Q: The target is a DsrE family protein from Rhodospirillales: MMRVMGITLADRSFERAHHAFVLAAGALALGREVVLFGGGLSVAALCRDWSSLDDVGLDQMFQSRGVAGFETLRSAIFELGGEVLACEAGMKASGLTQADLCPSVRICGVTTFLERTIDAQILSL

The starting binder is a nanobody, numbered sequentially along its chain: QLQLVESGGGLVQAGGSMRLSCAASRNTINIFMGWHRQAPGKQRELVAKILFEFTKYADSVKGRFTISRDNTKNTVYLQMNSLKVEDTAVYYCAAKDVPSGEEYWGQGTQVTVSS

Predicted structure:
Amino acid sequence: MMRVMGITLADRSFERAHHAFVLAAGALALGREVVLFGGGLSVAALCRDWSSLDDVGLDQMFQSRGVAGFETLRSAIFELGGEVLACEAGMKASGLTQADLCPSVRICGVTTFLERTIDAQILSL
Amino acid sequence: QLQLVESGGGLVQAGGSMRLSCAASRNTINIFMGWHRQAPGKQRELVAKILFEFTKYADSVKGRFTISRDNTKNTVYLQMNSLKVEDTAVYYCAAKDVPSGEEYWGQGTQVTVSS
């Protein structure tokens, strides 16, 4: 089995979240397990409504040029079996609850992420 | 609202090859497309699925089957090589629309592998 890939996000950047999703989907397609953790304000990227991210207009531009869109990449991660975690502190800071998140996303603390990724390759974006 | 039509099934000898096609009634570029199969007396199982460059295969078909798509024809293919008798099943094309969560299924096409 290949190493688990742990990916963390920390801010409201659409482009960083989009790239993190590309890495996650790619790793999953290669057969790696992926744990994606949305920390801080990046929990907004894990919501059904992600319109609060910075620079969301890039999504339309990306799709018009044949680049996978934000929703498409998230769907790939969920369908390929990625584990997606939202930081409890980030949810509180953003005034969000489980109902705001995509259905497959679990709320947890950072220690859950760290425990699941002890021997993982870690990417922080 | 998405119609899926499979074709290409039939009878083939073990060790042979066959290509299934699934024509979609509209653009599926951002839709998770895939193939499932159901053998007699068994539950339906995933065979392969594709979205952009991201593909996933059942362990039983890795190295033998290849999923691909032609977005200009709204068509998804399953190339099946080195076929075995245990690949005998009805093969269904499936689609999952990401924003709505809606699932769409084709009618199925029979693949029969004889020894």

A: All structures and outcomes here are a model's predictions, plausible but unverified by measurement.

Q: In the first round, is binding lower or higher after changing the binder's phenylalanine 52 to histidine and phenylalanine 54 to tyrosine?

A: Neither; predicted binding is essentially the same. In CDR2, His52 keeps the contact with target Ala68 but loses Thr72. Tyr54 still lies against target Ala25, Gly26 and Leu73, and adds Ala29. These more polar rings seem tolerated together, but the starting design remains the reference.

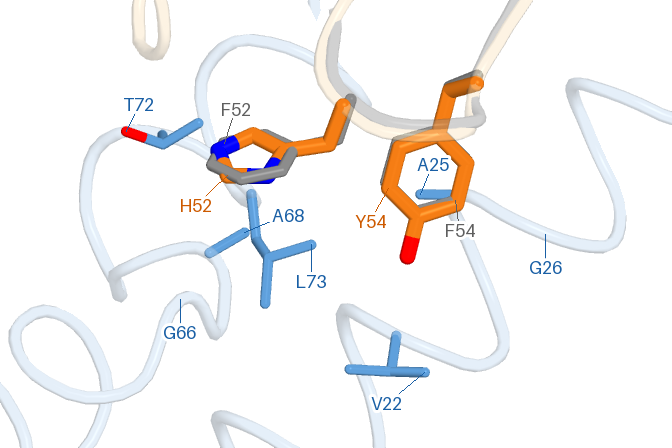
Phenylalanine 52 to histidine and phenylalanine 54 to tyrosine, old side chains gray and new orange, with target residues including Ala25, Ala68 and Thr72 in blue. These views use one predicted model apiece and draw its polar contacts as dashes; the discussion ignores those that don't recur across predictions.

Q: Would you expect isoleucine 29 to glutamine to help the binder engage the target?

A: Yes, it should help. Neither side chain at this CDR1 position touches the target steadily, and binder Lys49 loses its packing and backbone hydrogen bond with target Glu79, so the contacts don't explain the gain. Gln29 joins the reference.

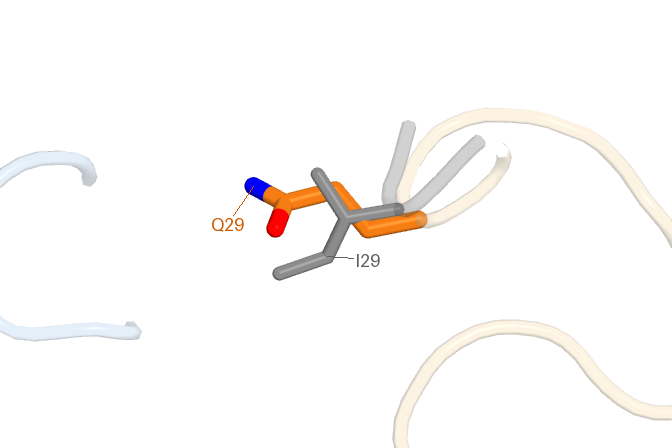
Isoleucine 29 to glutamine, with no target residue close enough to draw.

Q: How do asparagine 30 to glutamate and phenylalanine 32 to leucine affect affinity?

A: Predicted affinity falls sharply. In the reference's CDR1, Asn30 hydrogen-bonds to target Thr72, while Phe32 covers target Ala76, Glu79 and Leu80 along a helix. The variant cannot be placed reliably, so neither substitution can be singled out, and both are dropped.

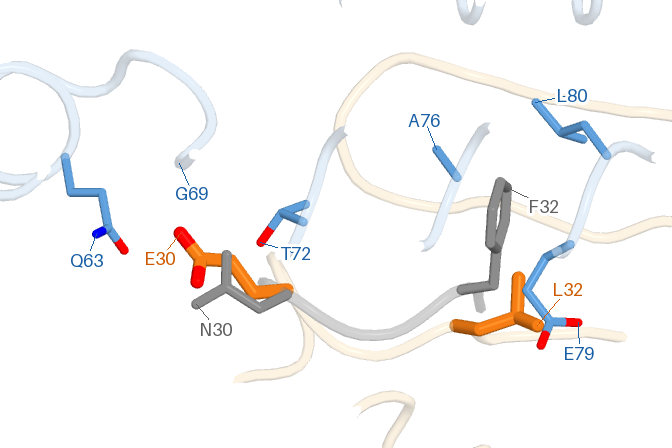
Asparagine 30 to glutamate and phenylalanine 32 to leucine, near target Thr72, Ala76 and Glu79.

Q: Does that same pair hurt or help when joined by phenylalanine 52 to alanine?

A: It is predicted to hurt, though less severely. Alanine removes the ring that rests on target Ala68 and Thr72. Again no dependable binding arrangement emerges, leaving the milder loss unexplained. The reference stands.

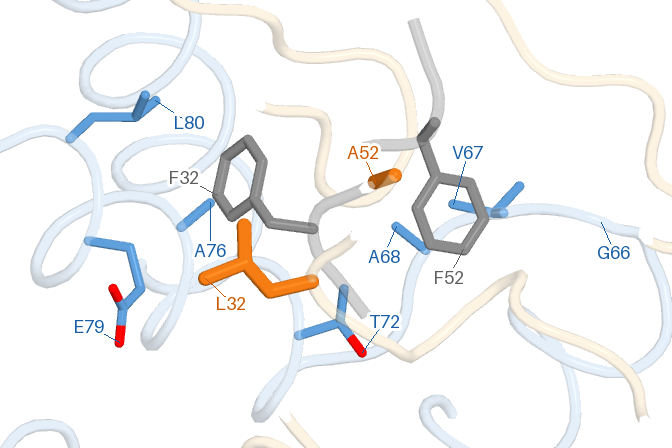
Phenylalanine 32 to leucine and phenylalanine 52 to alanine, near target Ala68, Thr72 and Glu79.

Q: Tell me whether leucine 51 to histidine, phenylalanine 52 to leucine and phenylalanine 54 to tyrosine affect binding.

A: They seem to: modelled binding weakens greatly, and they are discarded. The original CDR2 residues form a hydrophobic patch against target Ala25, Gly26, Ala68, Thr72 and Leu73. Tyr54 is tolerated in the first round, which casts suspicion on the other two, but the variant's position is too uncertain to tell.

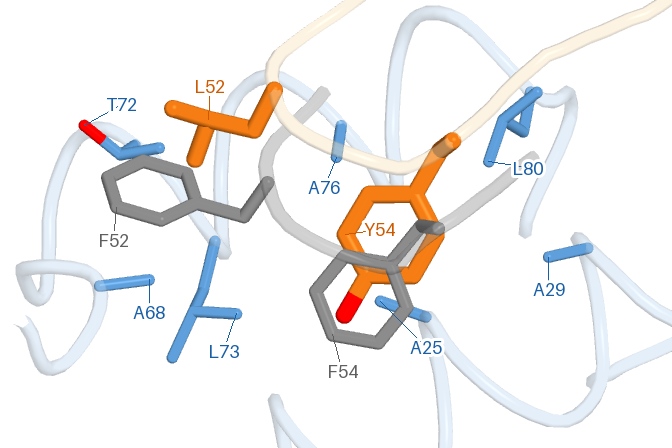
Phenylalanine 52 to leucine and phenylalanine 54 to tyrosine, near target Ala25, Ala68 and Leu73.

Q: Are asparagine 30 to glutamate and valine 98 to threonine likely to be harmful?

A: No, they are predicted to be neutral. Glu30 keeps the hydrogen bond to target Thr72 and also leans against it. In CDR3, Thr98 meets target Ser75 just as the similarly shaped valine does. The reference is unchanged, but Glu30 alone now looks an unlikely cause of the earlier losses.

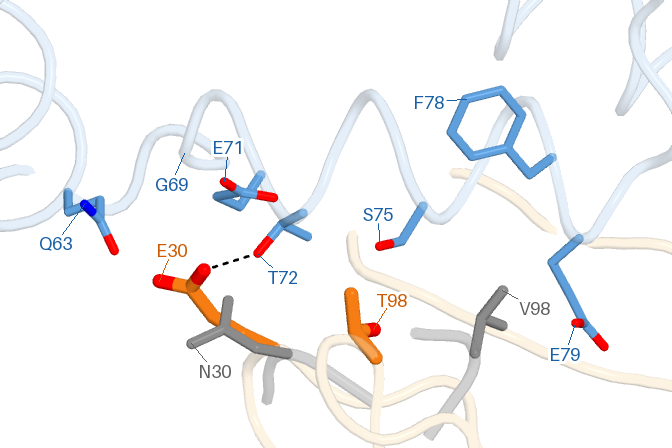
Asparagine 30 to glutamate and valine 98 to threonine, near target Thr72 and Ser75.

Q: Is binding lower or higher after leucine 51 to valine and valine 98 to tyrosine?

A: Lower, in the prediction, so neither is kept. Binder Leu51 touches target Thr72, and binder Val98 touches target Ser75. Shortening one and enlarging the other might spoil the fit along that helix, though there is no trustworthy complex to confirm it.

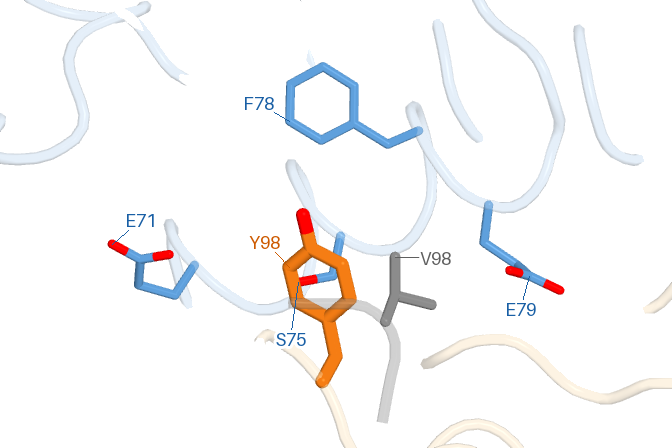
Valine 98 to tyrosine, overlaid on the earlier design's pose, near target Ser75, Phe78 and Glu79.

Q: Would you expect help from phenylalanine 32 to isoleucine, phenylalanine 52 to glutamate, phenylalanine 54 to leucine and valine 98 to threonine?

A: No, they should hinder engagement badly. Three rings disappear at once, including the one on target Ala25 and Gly26, and a charge replaces the one beside target Ala68. Lost hydrophobic coverage is a plausible cause, but the new contacts are unresolved. The reference holds.

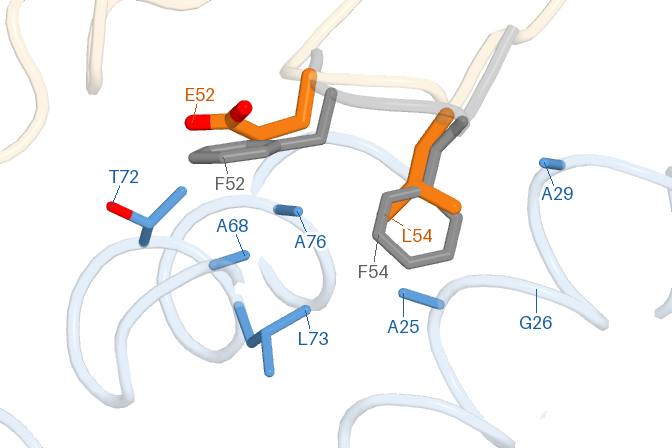
Phenylalanine 52 to glutamate and phenylalanine 54 to leucine, near target Ala25, Gly26 and Ala68.

Q: Evaluate asparagine 30 to glutamate, leucine 51 to isoleucine, phenylalanine 52 to alanine and valine 98 to threonine.

A: Predicted affinity increases, and all four enter the reference. Glu30 retains the hydrogen bond to target Thr72, reaches Gln63 and Ala68, and bonds to the backbone of Gly69; exposed loop amides are natural partners for a carboxylate. Binder Gln29 now bonds to the backbone of target Gln63 and touches Gly66. Ile51 contacts target Ala76 and Leu80 instead of Thr72, Ala52 only grazes the surface, and Thr98 stays on target Ser75.

Meanwhile, binder Phe32 trades target Leu80 for Ser75, and binder Phe54 loses target Leu73. Removing the ring at 52 may let CDR1 settle against the target loop, but no substitution is isolated.

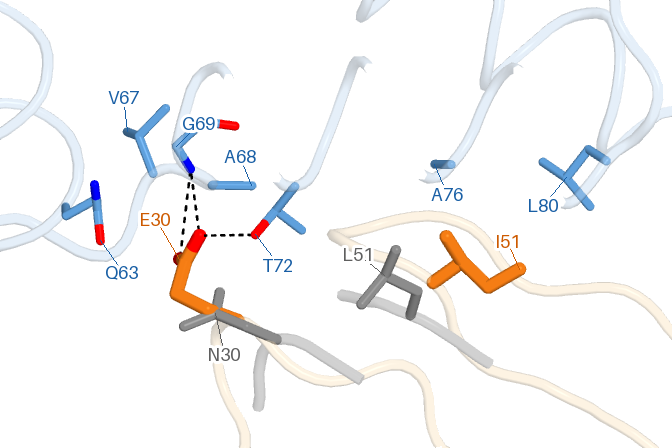
Asparagine 30 to glutamate and leucine 51 to isoleucine, near target Gln63, Gly69, Thr72 and Ala76.

Q: Do phenylalanine 32 to isoleucine, isoleucine 51 to arginine, glutamate 53 to aspartate and threonine 98 to valine affect binding?

A: Apparently: computed binding becomes far weaker, and none is retained. In the reference, binder Phe32, Ile51 and Thr98 line the target helix from Ser75 to Leu80, while Glu53 just brushes target Gly66. Charged arginine may suit the nonpolar Ala76 and Leu80 poorly, although the model finds no convincing placement.

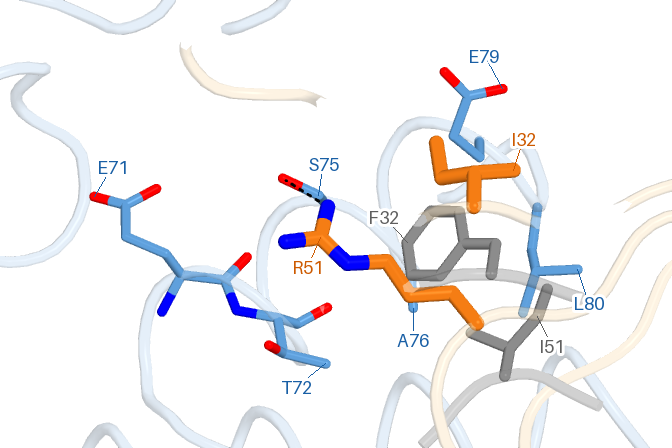
Phenylalanine 32 to isoleucine and isoleucine 51 to arginine, near target Ala76, Glu79 and Leu80.

Q: Is harm likely from glutamine 29 to serine, lysine 49 to tyrosine and threonine 98 to histidine?

A: Yes, considerable harm is predicted. The shorter Ser29 loses target Gln63 and Gly66. Tyr49 makes no lasting contact and removes a positive charge near target Glu79, while His98 still meets Ser75. Binder Glu30 also loses target Ala68, so a looser hold on the loop may contribute. The reference stays.

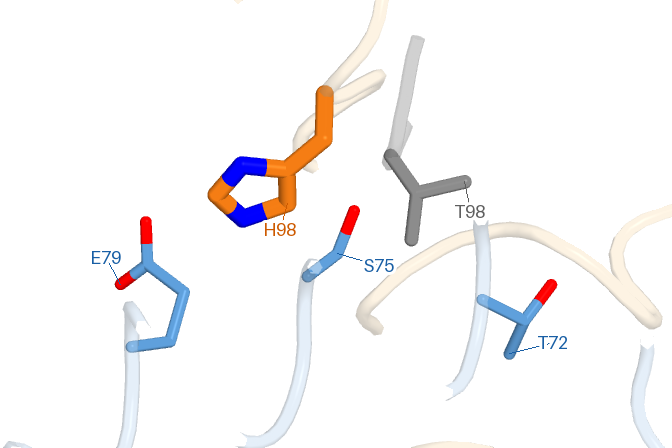
Threonine 98 to histidine, near target Thr72, Ser75 and Glu79.

Q: Is binding lower or higher after glutamate 30 to aspartate, phenylalanine 32 to leucine and methionine 33 to isoleucine?

A: It is predicted to be lower, and the set is dropped. Asp30, one carbon shorter, keeps target Thr72 but loses Gln63, Ala68 and Gly69, and binder Gln29 lets go too. Leu32 retains only target Glu79, and position 33 has no steady contact either way. Reach at position 30 may matter more than charge alone.

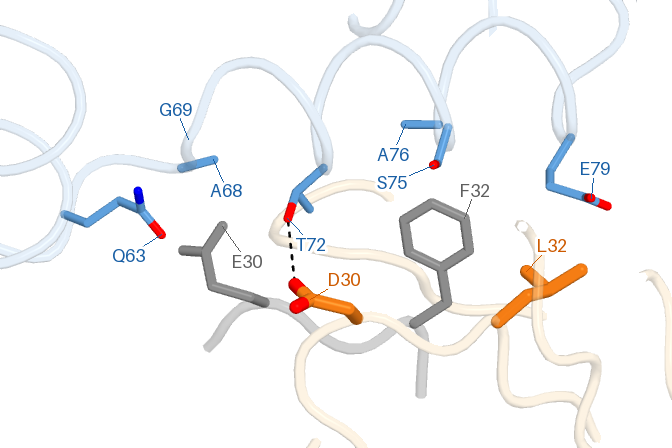
Glutamate 30 to aspartate and phenylalanine 32 to leucine, near target Gly69, Thr72 and Glu79.

Q: Would glutamate 30 to aspartate and phenylalanine 32 to leucine help alongside alanine 52 to tryptophan and threonine 98 to valine?

A: No, they should strongly hinder engagement. Trp52 gains packing against target Val67, Ala68 and Thr72, and Val98 adds target Glu79. Yet the binder shifts, and its residues 29 and 30 again lose the loop. Added bulk seems no replacement for those hydrogen bonds, and the reference is kept.

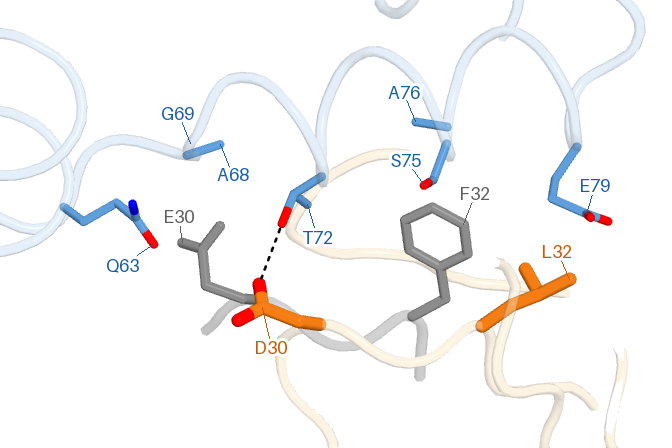
Glutamate 30 to aspartate and phenylalanine 32 to leucine, near target Gln63, Ala68 and Ala76.

Q: What do glutamate 30 to threonine, lysine 49 to leucine and glutamate 53 to aspartate do to affinity?

A: Modelled affinity drops steeply, so they are set aside. The binder moves, none of the new residues holds a contact, and its Gln29 detaches. Since binder Lys49 and Glu53 only skim the target in the reference, losing the Glu30 network is the likeliest explanation.

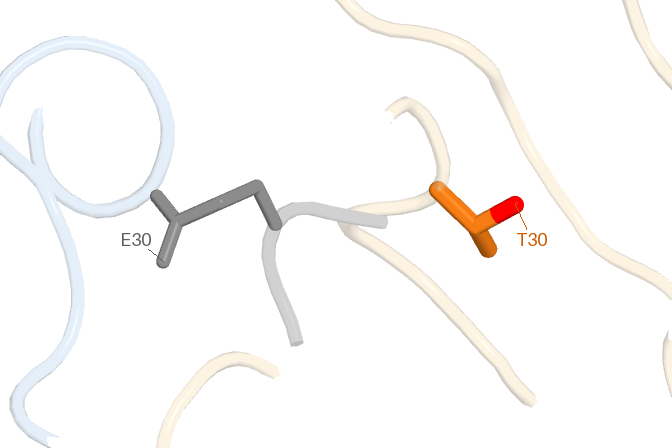
Glutamate 30 to threonine, with the old binder overlaid on the new pose and no target residue close enough to draw.

Q: Say whether phenylalanine 32 to leucine with proline 99 to lysine hurts or helps.

A: The pair is predicted to help, and joins the reference. Leu32 keeps target Glu79 but gives up Ser75 and Ala76. Binder Ile51 picks up target Thr72 and Ser75 while losing Leu80, and binder Lys49 regains its bond to the Glu79 backbone. Neither residue at 99 in CDR3 has a steady contact, so the source of the gain is unclear. Unlike in the Asp30 variants, however, the loop contacts survive.

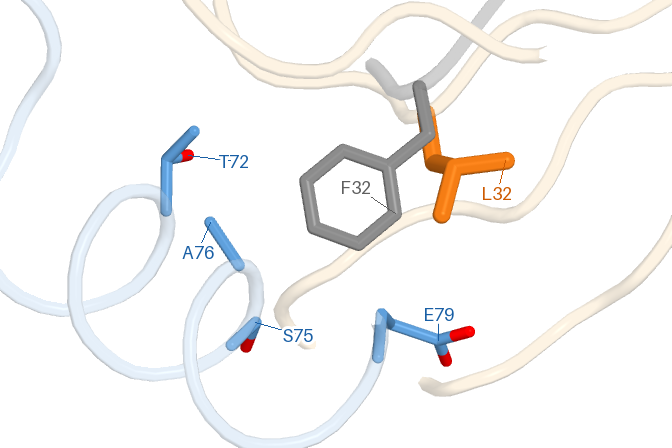
Phenylalanine 32 to leucine, near target Ser75, Ala76 and Glu79.

Q: Do threonine 55 to alanine and lysine 56 to arginine affect binding?

A: They seem to: predicted binding weakens, and neither is adopted. Position 55 in CDR2 grazes target Ala29 either way. Arg56 keeps lysine's contact with target Leu80 and adds hydrogen bonds to the backbones of Leu28 and Leu80. But binder Gln29 loses target Gln63 and Gly66, and binder Glu30 also loses Gln63, which may outweigh the new bonds.

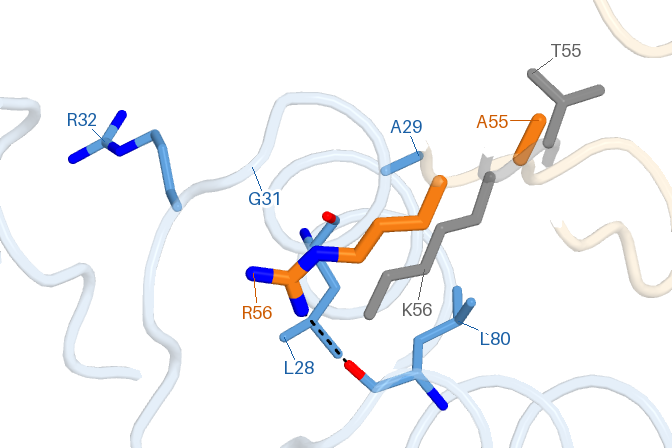
Threonine 55 to alanine and lysine 56 to arginine, near target Leu28, Ala29 and Leu80.

Q: Are isoleucine 31 to tyrosine, methionine 33 to valine and isoleucine 51 to tyrosine likely to be harmful?

A: No, a large benefit is predicted, and all three are kept. Tyr51 spans target Ala76, Glu79 and Leu80, where isoleucine meets Thr72, Ser75 and Ala76. Binder Leu32 gains target Ser75 and Ala76, though binder Lys49 loses its backbone bond. Tyr31 makes only a faint new contact with target Thr72, and Val33 has no steady one. The broad ring at 51 plausibly improves helix coverage, but the CDR1 substitutions may contribute indirectly.

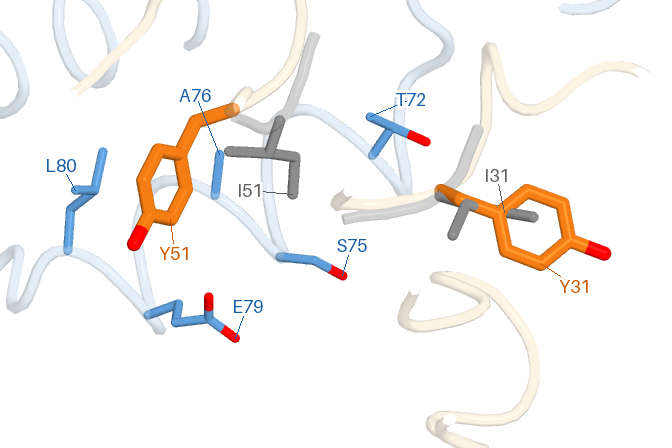
Isoleucine 31 to tyrosine and isoleucine 51 to tyrosine, near target Thr72, Ala76, Glu79 and Leu80.

Q: Which design is best overall?

A: This latest reference, confidently modelled and predicted to bind far better than the start: QLQLVESGGGLVQAGGSMRLSCAASRNTQEYLVGWHRQAPGKQRELVAKIYAEFTKYADSVKGRFTISRDNTKNTVYLQMNSLKVEDTAVYYCAAKDTKSGEEYWGQGTQVTVSS

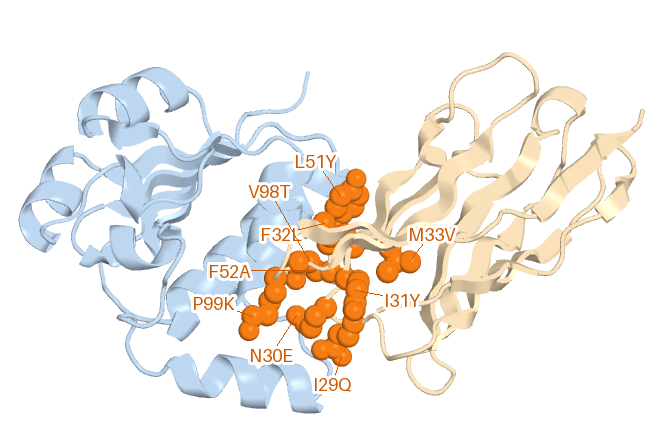
The whole final complex, target pale blue and binder pale orange, with side chains that differ from the start as orange spheres.

Q: What does this target want from a binder?

A: The predictions favor long polar side chains at binder positions 29 and 30. In the final complex, Gln29 bonds to the backbones of target Gln63 and Val67, and Glu30 to target Thr72 and the Gly69 backbone. A small alanine at binder position 52 accompanies this arrangement.

Along the target helix from Thr72 to Leu80, they favor packing by an aromatic Tyr51 and a nonpolar Leu32, with a compact Thr98 hydrogen-bonding to target Thr72. Binder Lys49 and Lys96 form salt bridges with target Glu79, while the binder's Phe54 ring covers target Val22, Ala25, Gly26 and Ala29.

They disfavor combinations that shorten Glu30, replace Lys49, put arginine or histidine at 51, or strip several aromatic rings together, though these lessons all come from grouped substitutions. Above all, they argue against adding contacts elsewhere at the expense of the hold on the target's loop.